# Nanobody variants against a Periweissella Ser/Thr phosphatase

The target is a PP2C-type Ser/Thr phosphatase of the Stp1/IreP family from Periweissella, possibly a single domain of the protein. Its site is largely helical and mixes nonpolar, polar and charged side chains.

Target sequence: MKVAFQSDIGTIRETNQDFVGTFKNQKGYKFAVVADGVGGQAAGDVASTMAVLHLGNQWELTEIASSAEAKTWLMDQVLAENAAILEASQRFRDLQGMATTLVSAMIFEDEVLMANIGDSRGYLLHDGTFRQLTTDHSLVNQLVQEGKIAPEDARLHPDKNVITRWLGVNDEAVLDTSTYATYPGDIILLATDGLTNLVTDAQISVILMSQMTLEEKVEELILKANQAGGRDNITVLLMERGEEVRAQ

Starting nanobody (VHH): DVQLVESGGGLVQPGGSLRLSCVASGFTFSNYFMGWVRQAPGKGLEWVSYIITEIRPLYADSVEGRFAISRDNAKNTLYLQMNRLKPEDTAVYYCAKEYWEYVGGKVVLGPIAGQGTQVTVSS

This is the structural model for those sequences.
Amino acid sequence: MKVAFQSDIGTIRETNQDFVGTFKNQKGYKFAVVADGVGGQAAGDVASTMAVLHLGNQWELTEIASSAEAKTWLMDQVLAENAAILEASQRFRDLQGMATTLVSAMIFEDEVLMANIGDSRGYLLHDGTFRQLTTDHSLVNQLVQEGKIAPEDARLHPDKNVITRWLGVNDEAVLDTSTYATYPGDIILLATDGLTNLVTDAQISVILMSQMTLEEKVEELILKANQAGGRDNITVLLMERGEEVRAQ
Amino acid sequence: DVQLVESGGGLVQPGGSLRLSCVASGFTFSNYFMGWVRQAPGKGLEWVSYIITEIRPLYADSVEGRFAISRDNAKNTLYLQMNRLKPEDTAVYYCAKEYWEYVGGKVVLGPIAGQGTQVTVSS
């Protein structure tokens, strides 16, 4: 599976509080992680970097070879990482209030394990259909699910950026996980809201289906977000499942 | 195996400066938080400074504004510039690789792997 990613500060922000990484365990299974850090003076860049590097470095030590075992491992590691972020935020004055989102993909032979906390997103492009795999932990999504606003109104809602779950906020870290089948040619996208607030799913889909290289697709997505205002840090990660050549 | 080799300590007068170095091997240096700890005579280990990748350094209150941590990932080397040294900075200084311990959800600087470097601030 090919991977390409980039993180861009955007046109407005003075710092980049997003972080992204890819890791491979002892059995060769890839783990891709994207985190969107927050916390004014509280160094959201520390929170996002802690989450990505701690989880990734621990993944590299494992011999896990199944999505079921990986799910249990990841849920336990995320709880421990939440505790580590909280401990650091209480111990160091400059880190008080730091928090981060998390979205990840673990790649197995014929499936992907998706996980998230917060409003950073995972998507799948399969056979011309582009769909979000993760469910946003956001106020607007909660309002839609409660029937208080229509789904089509969520994108433009005044509170569209209010997040309801984080790593590092309290002693609860409720991670959502789901497993999806993958096929040759499939593309997985992990992105922070710096992309998805500014570039529509339709625009993203057109770019992903183009004849550009995976690296060029990442660059084009970031360019589109910056052209649409670049109001936030922008992080994009793409993974493409290659074609398998069968011996006859 | 992790190897950390500290150097650059010595005897210095109050108000002086020293630059410590730590050369690392046996792990992917750029992927880990690195830090400095010190042990004054008759005391336990005290955290001094902490740096992740090439972003925000962190300092203990007692050294903030006087010490500067940095790293060179191409050389697998961690640095500590120590300025305006005080007698209370006298200690053995160790560099440490951060590792994360699942049990209890703790961020832990790794075990002391090197011999450390002695810093003595005396008139």

All structures and binding effects here are computed, and none is measured experimentally. Numbering runs sequentially along each chain and follows no antibody scheme.

## 1. Ile55Leu

Binder Ile55 rests against target Asp45. With leucine, predicted binding is essentially unchanged, and the starting design remains the running best. Leu55 touches target Asp45 and Val46, while binder Glu64 gains a salt bridge to target Arg93. The similar aliphatic side chains appear interchangeable here.

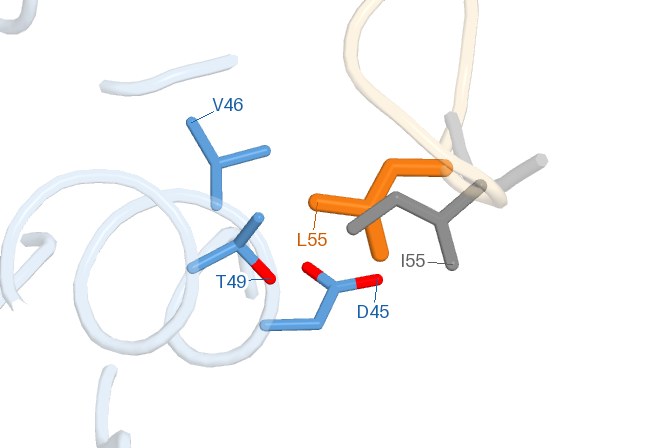
Ile55Leu near target Asp45, Val46 and Thr49, with the old side chain gray, the new one orange and target residues blue. Here and below, any dashes link polar atoms that lie close in one sampled model; some don't hold up in repeat predictions, and the text doesn't count them.

## 2. Trp100His

Binder Trp100 spans target His54, Gln58, Ala80 and Glu81. Histidine is predicted to bind about as well and is not carried forward. The smaller ring retains only the His54 contact, which suggests that tryptophan's full reach is dispensable in this design.

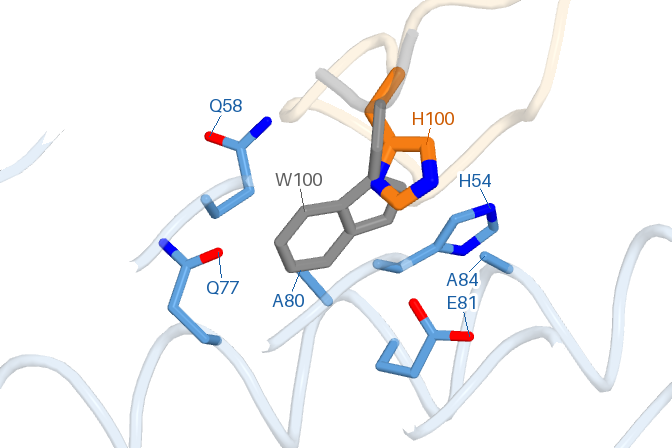
Trp100His with target His54, Gln58, Ala80 and Glu81.

## 3. Asn31Trp

Binder Asn31 makes a backbone hydrogen bond to target Asn57. Tryptophan is predicted to weaken binding and is dropped. The variant cannot be placed reliably on the target, so a poor fit of the bulky ring is only a possibility.

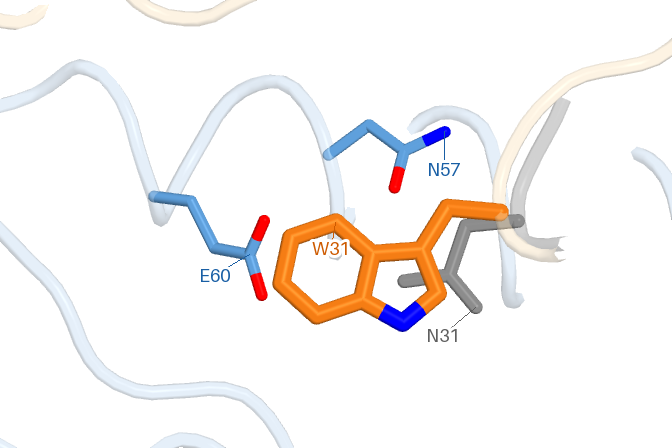
Asn31Trp laid onto the earlier design's pose, beside target Asn57 and Glu60.

## 4. Asn31Lys + Tyr32Ser

Both binder residues meet target Asn57, Asn31 through a backbone hydrogen bond and Tyr32 through packing. The pair gives a predicted gain and becomes the running best.

Lys31 keeps the hydrogen bond, lies against Asn57 and forms a salt bridge with target Glu60, while Ser32 has no persistent contact. The pose shifts: binder Phe33, Trp47 and Glu54 reach target His54, Arg91 and Phe19, respectively. Binder Arg56 leaves target Ala43, and binder Gly105 loses its backbone hydrogen bond with target Ala84. The new charge pair may help, as may room freed by serine, but neither substitution is tested alone.

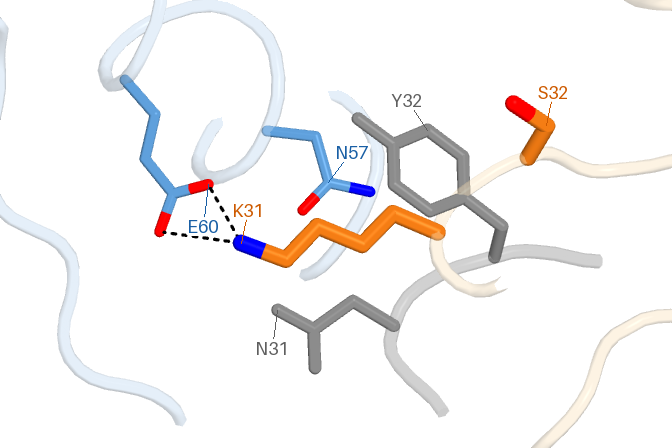
Asn31Lys + Tyr32Ser beside target Asn57 and Glu60.

## 5. Phe33Tyr + Ile52Pro

Binder Phe33 sits against target Met50, Leu53 and His54, and binder Ile52 grazes target Val46, Thr49, Met50 and Leu53. The result is a large predicted loss, and the running best stands. No dependable pose emerges. A hydroxyl may be costly to bury on this mostly nonpolar patch, or proline may distort the binder's backbone; the effects cannot be separated.

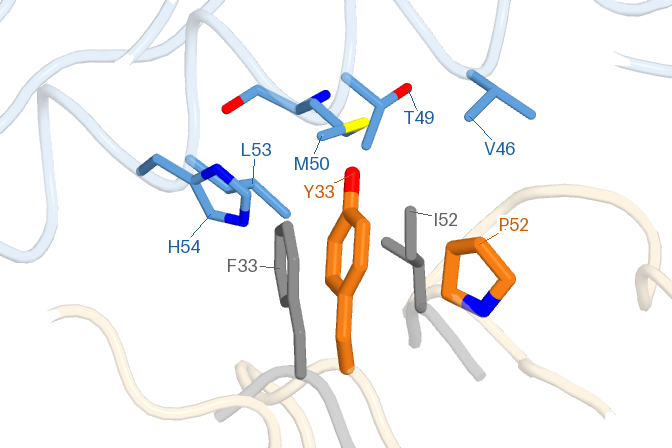
Phe33Tyr + Ile52Pro with target Val46, Thr49, Met50, Leu53 and His54.

## 6. Ile52Leu + Ile55Leu

Binder Ile52 only brushes the target helix around Met50, while binder Ile55 touches target Asp45, Val46 and Thr49. Predicted binding stays about level, so both isoleucines remain. Leu52 settles against target Thr49 and Met50, but Leu55 gives up Thr49 and binder Glu54 loses target Leu53. Packing seems redistributed with little net benefit.

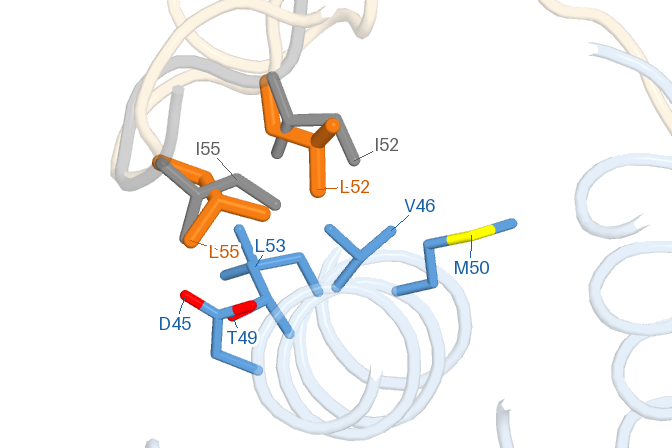
Ile52Leu + Ile55Leu with target Asp45, Val46, Thr49, Met50 and Leu53.

## 7. Lys31Pro

Binder Lys31 engages target Asn57 and pairs with target Glu60. Proline brings a predicted loss, and lysine stays. Pro31 only skims Asn57, without the hydrogen bond or salt bridge, which probably explains the result. Elsewhere, binder Glu98 gains a salt bridge to target Arg91, while packing against target Leu53 and Arg93 is reduced.

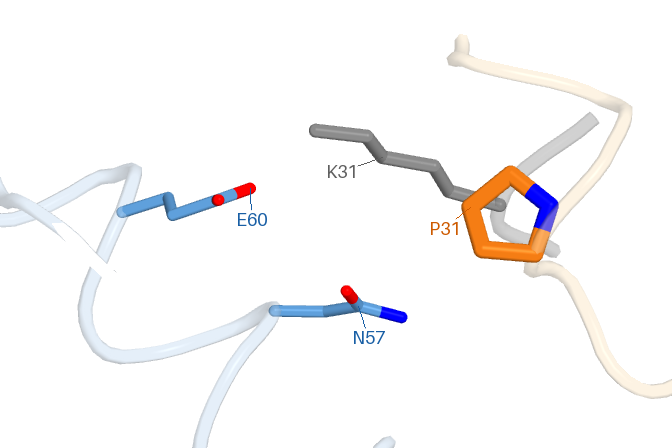
Lys31Pro beside target Asn57 and Glu60.

## 8. Arg56Asn

In the running best, binder Arg56 hydrogen-bonds to the backbone of target Gln41 and forms a salt bridge with target Asp94. Asparagine is predicted to weaken binding and is set aside. It makes only glancing contact with target Asp45, Val46 and Thr49, and neighboring packing rearranges. A short, neutral amide likely cannot replace arginine's polar links.

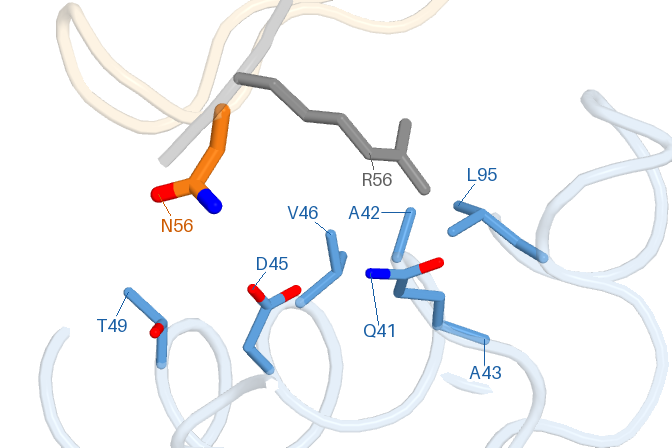
Arg56Asn with target Gln41, Asp45, Val46, Thr49 and Leu95.

## 9. Arg56Lys

Lysine replaces the same binder arginine, which links target Gln41 and Asp94. This too is a predicted loss, leaving Arg56 in place. Lys56 finds no stable partner, and binder Trp100 loses target Gln58. Positive charge alone appears insufficient: both substitutions at this position point to arginine's reach and hydrogen-bonding geometry.

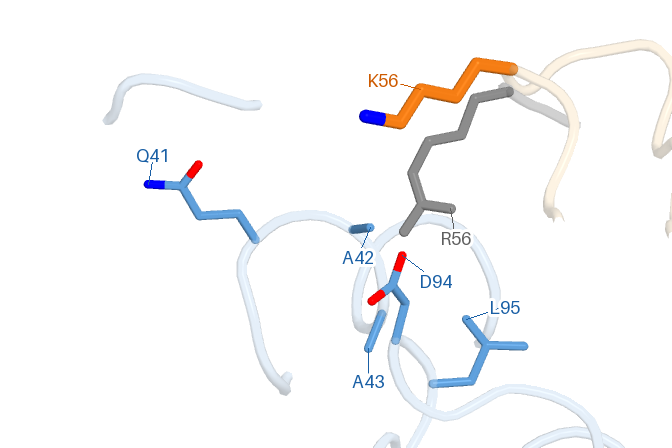
Arg56Lys with target Gln41, Ala42, Ala43, Asp94 and Leu95.

## 10. Glu54Leu

Binder Glu54 lies against target Phe19 and Leu53. Leucine makes little difference to predicted binding and is not adopted. It touches only Phe19, so any benefit from a nonpolar side chain may be offset by the lost contact.

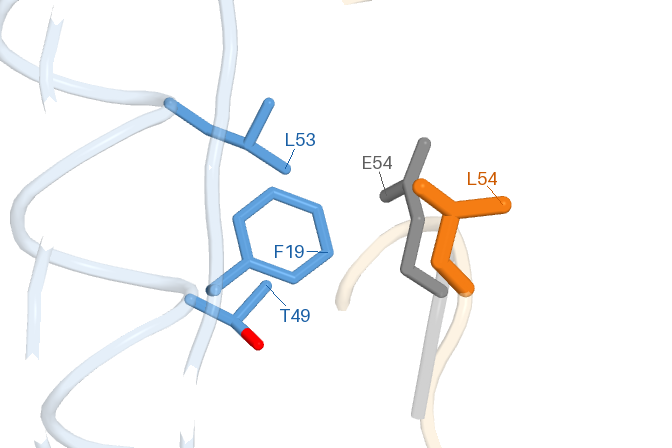
Glu54Leu near target Phe19, Thr49 and Leu53.

## 11. Glu98Phe + Trp100Gln

Binder Glu98 hydrogen-bonds to target His54, and binder Trp100 covers target His54, Gln58, Gln77 and Ala80. Together the substitutions are predicted to weaken binding greatly, and neither is kept. The modelled pose is too uncertain to read contacts from. Changing both of these His54 partners at once is a plausible cause, though the share of each is unknown.

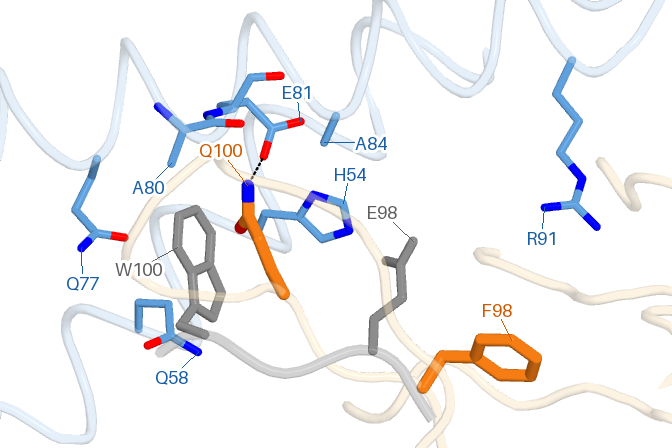
Glu98Phe + Trp100Gln with target His54, Gln58, Gln77, Ala80 and Arg91.

## 12. Pro111Ile

Binder Pro111 has no consistent contact with the target. Isoleucine is predicted to strengthen binding, and this variant becomes the running best. Ile111 makes no lasting contact either, so the interface does not explain the gain. An indirect effect on the binder loop carrying Glu98 and Trp100 is possible.

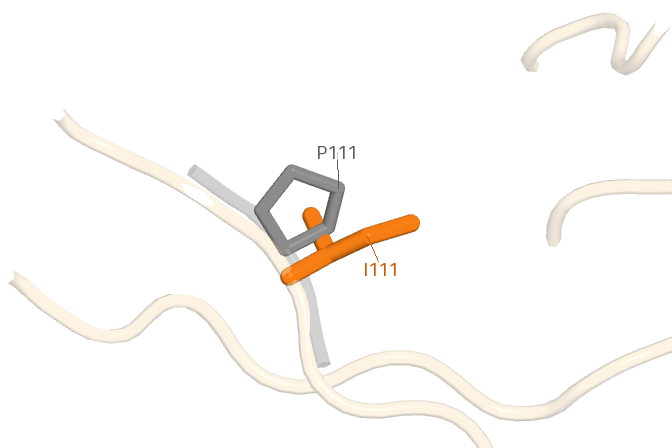
Pro111Ile, with no target residue close enough to be drawn.

## 13. Trp100Tyr

Binder Trp100 now rests on target His54, Gln58 and Ala80. A predicted loss follows, so tryptophan is retained. Tyr100 hydrogen-bonds to target His54 and Glu81 and still touches Gln58, but leaves Ala80. Binder Asp61 also comes close to the like-charged target Asp94. Since histidine loses Ala80 without a predicted penalty in the starting design, the cost of desolvating the hydroxyl or the added repulsion may matter more.

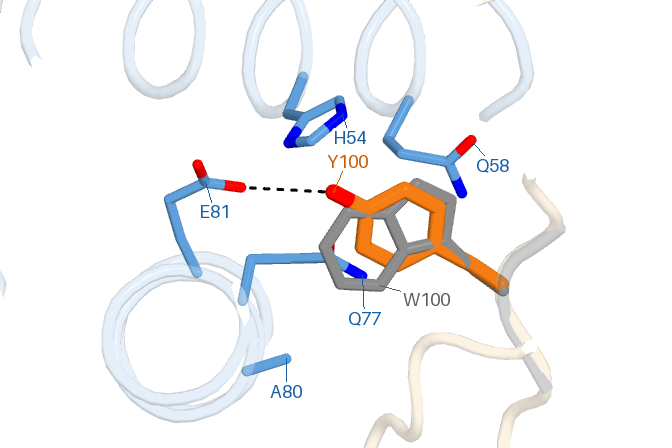
Trp100Tyr with target His54, Gln58, Gln77, Ala80 and Glu81.

## 14. Ile52Pro + Trp100Ser

Binder Ile52 contacts target Met50, and binder Trp100 contacts target His54, Gln58 and Ala80. The pair is predicted to weaken binding, and the running best holds. Pro52 merely grazes target Val46, and Ser100 keeps only Ala80. Lost packing likely outweighs new contacts elsewhere, including a salt bridge from binder Glu98 to target Arg91, but neither substitution is isolated.

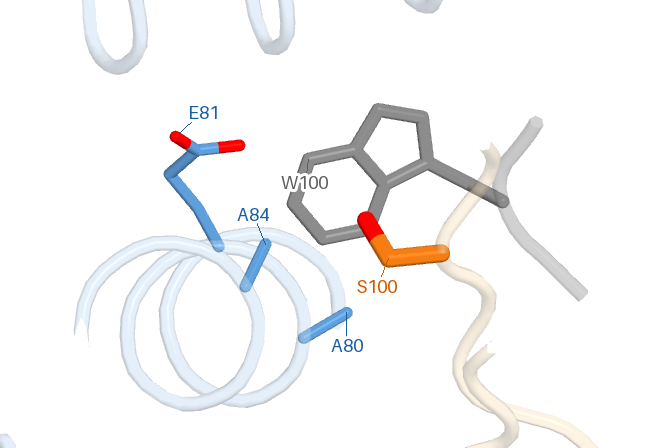
Trp100Ser, with the old binder laid onto the new pose, near target Ala80, Glu81 and Ala84.

## What the predictions favor

The best design overall is variant 12, carrying Asn31Lys + Tyr32Ser + Pro111Ile. It shows a large predicted gain over the start, with a confidently modelled interface.

Final sequence: DVQLVESGGGLVQPGGSLRLSCVASGFTFSKSFMGWVRQAPGKGLEWVSYIITEIRPLYADSVEGRFAISRDNAKNTLYLQMNRLKPEDTAVYYCAKEYWEYVGGKVVLGIIAGQGTQVTVSS

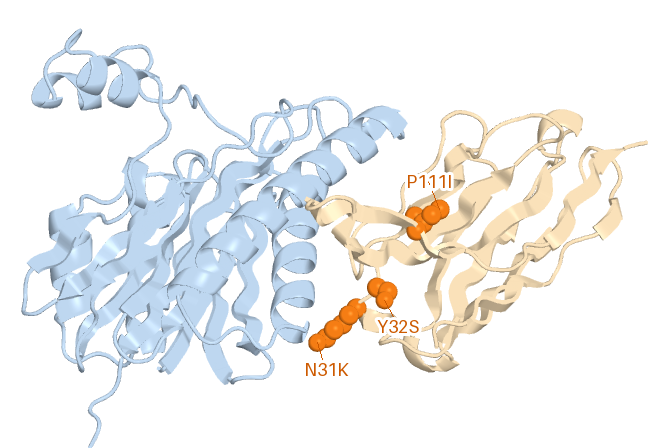
The final complex, with the target pale blue, the binder pale orange and side chains that differ from the start as orange spheres.

The predictions favor a broad nonpolar face on the binder. Phe33, Ile52 and Ile55 cover the target helix from Val46 to His54, with leucine tolerated at 52 and 55. Binder Trp47, Tyr50 and Leu58 gather around target Phe92, though none is varied. Target His54 takes a hydrogen bond from binder Glu98 and packing from binder Trp100, where histidine is comparable in the starting design.

Around this face, the favored binder has Lys31 opposite target Glu60, accompanied by Ser32, and Ile111 away from direct contact. Arginine is preferred at binder position 56, although its polar links are not evident in the final model.

The predictions argue against tryptophan or proline at binder position 31, asparagine or lysine at 56, and tyrosine at 100. They also disfavor Ile52Pro + Trp100Ser and, most strongly, Phe33Tyr + Ile52Pro and Glu98Phe + Trp100Gln.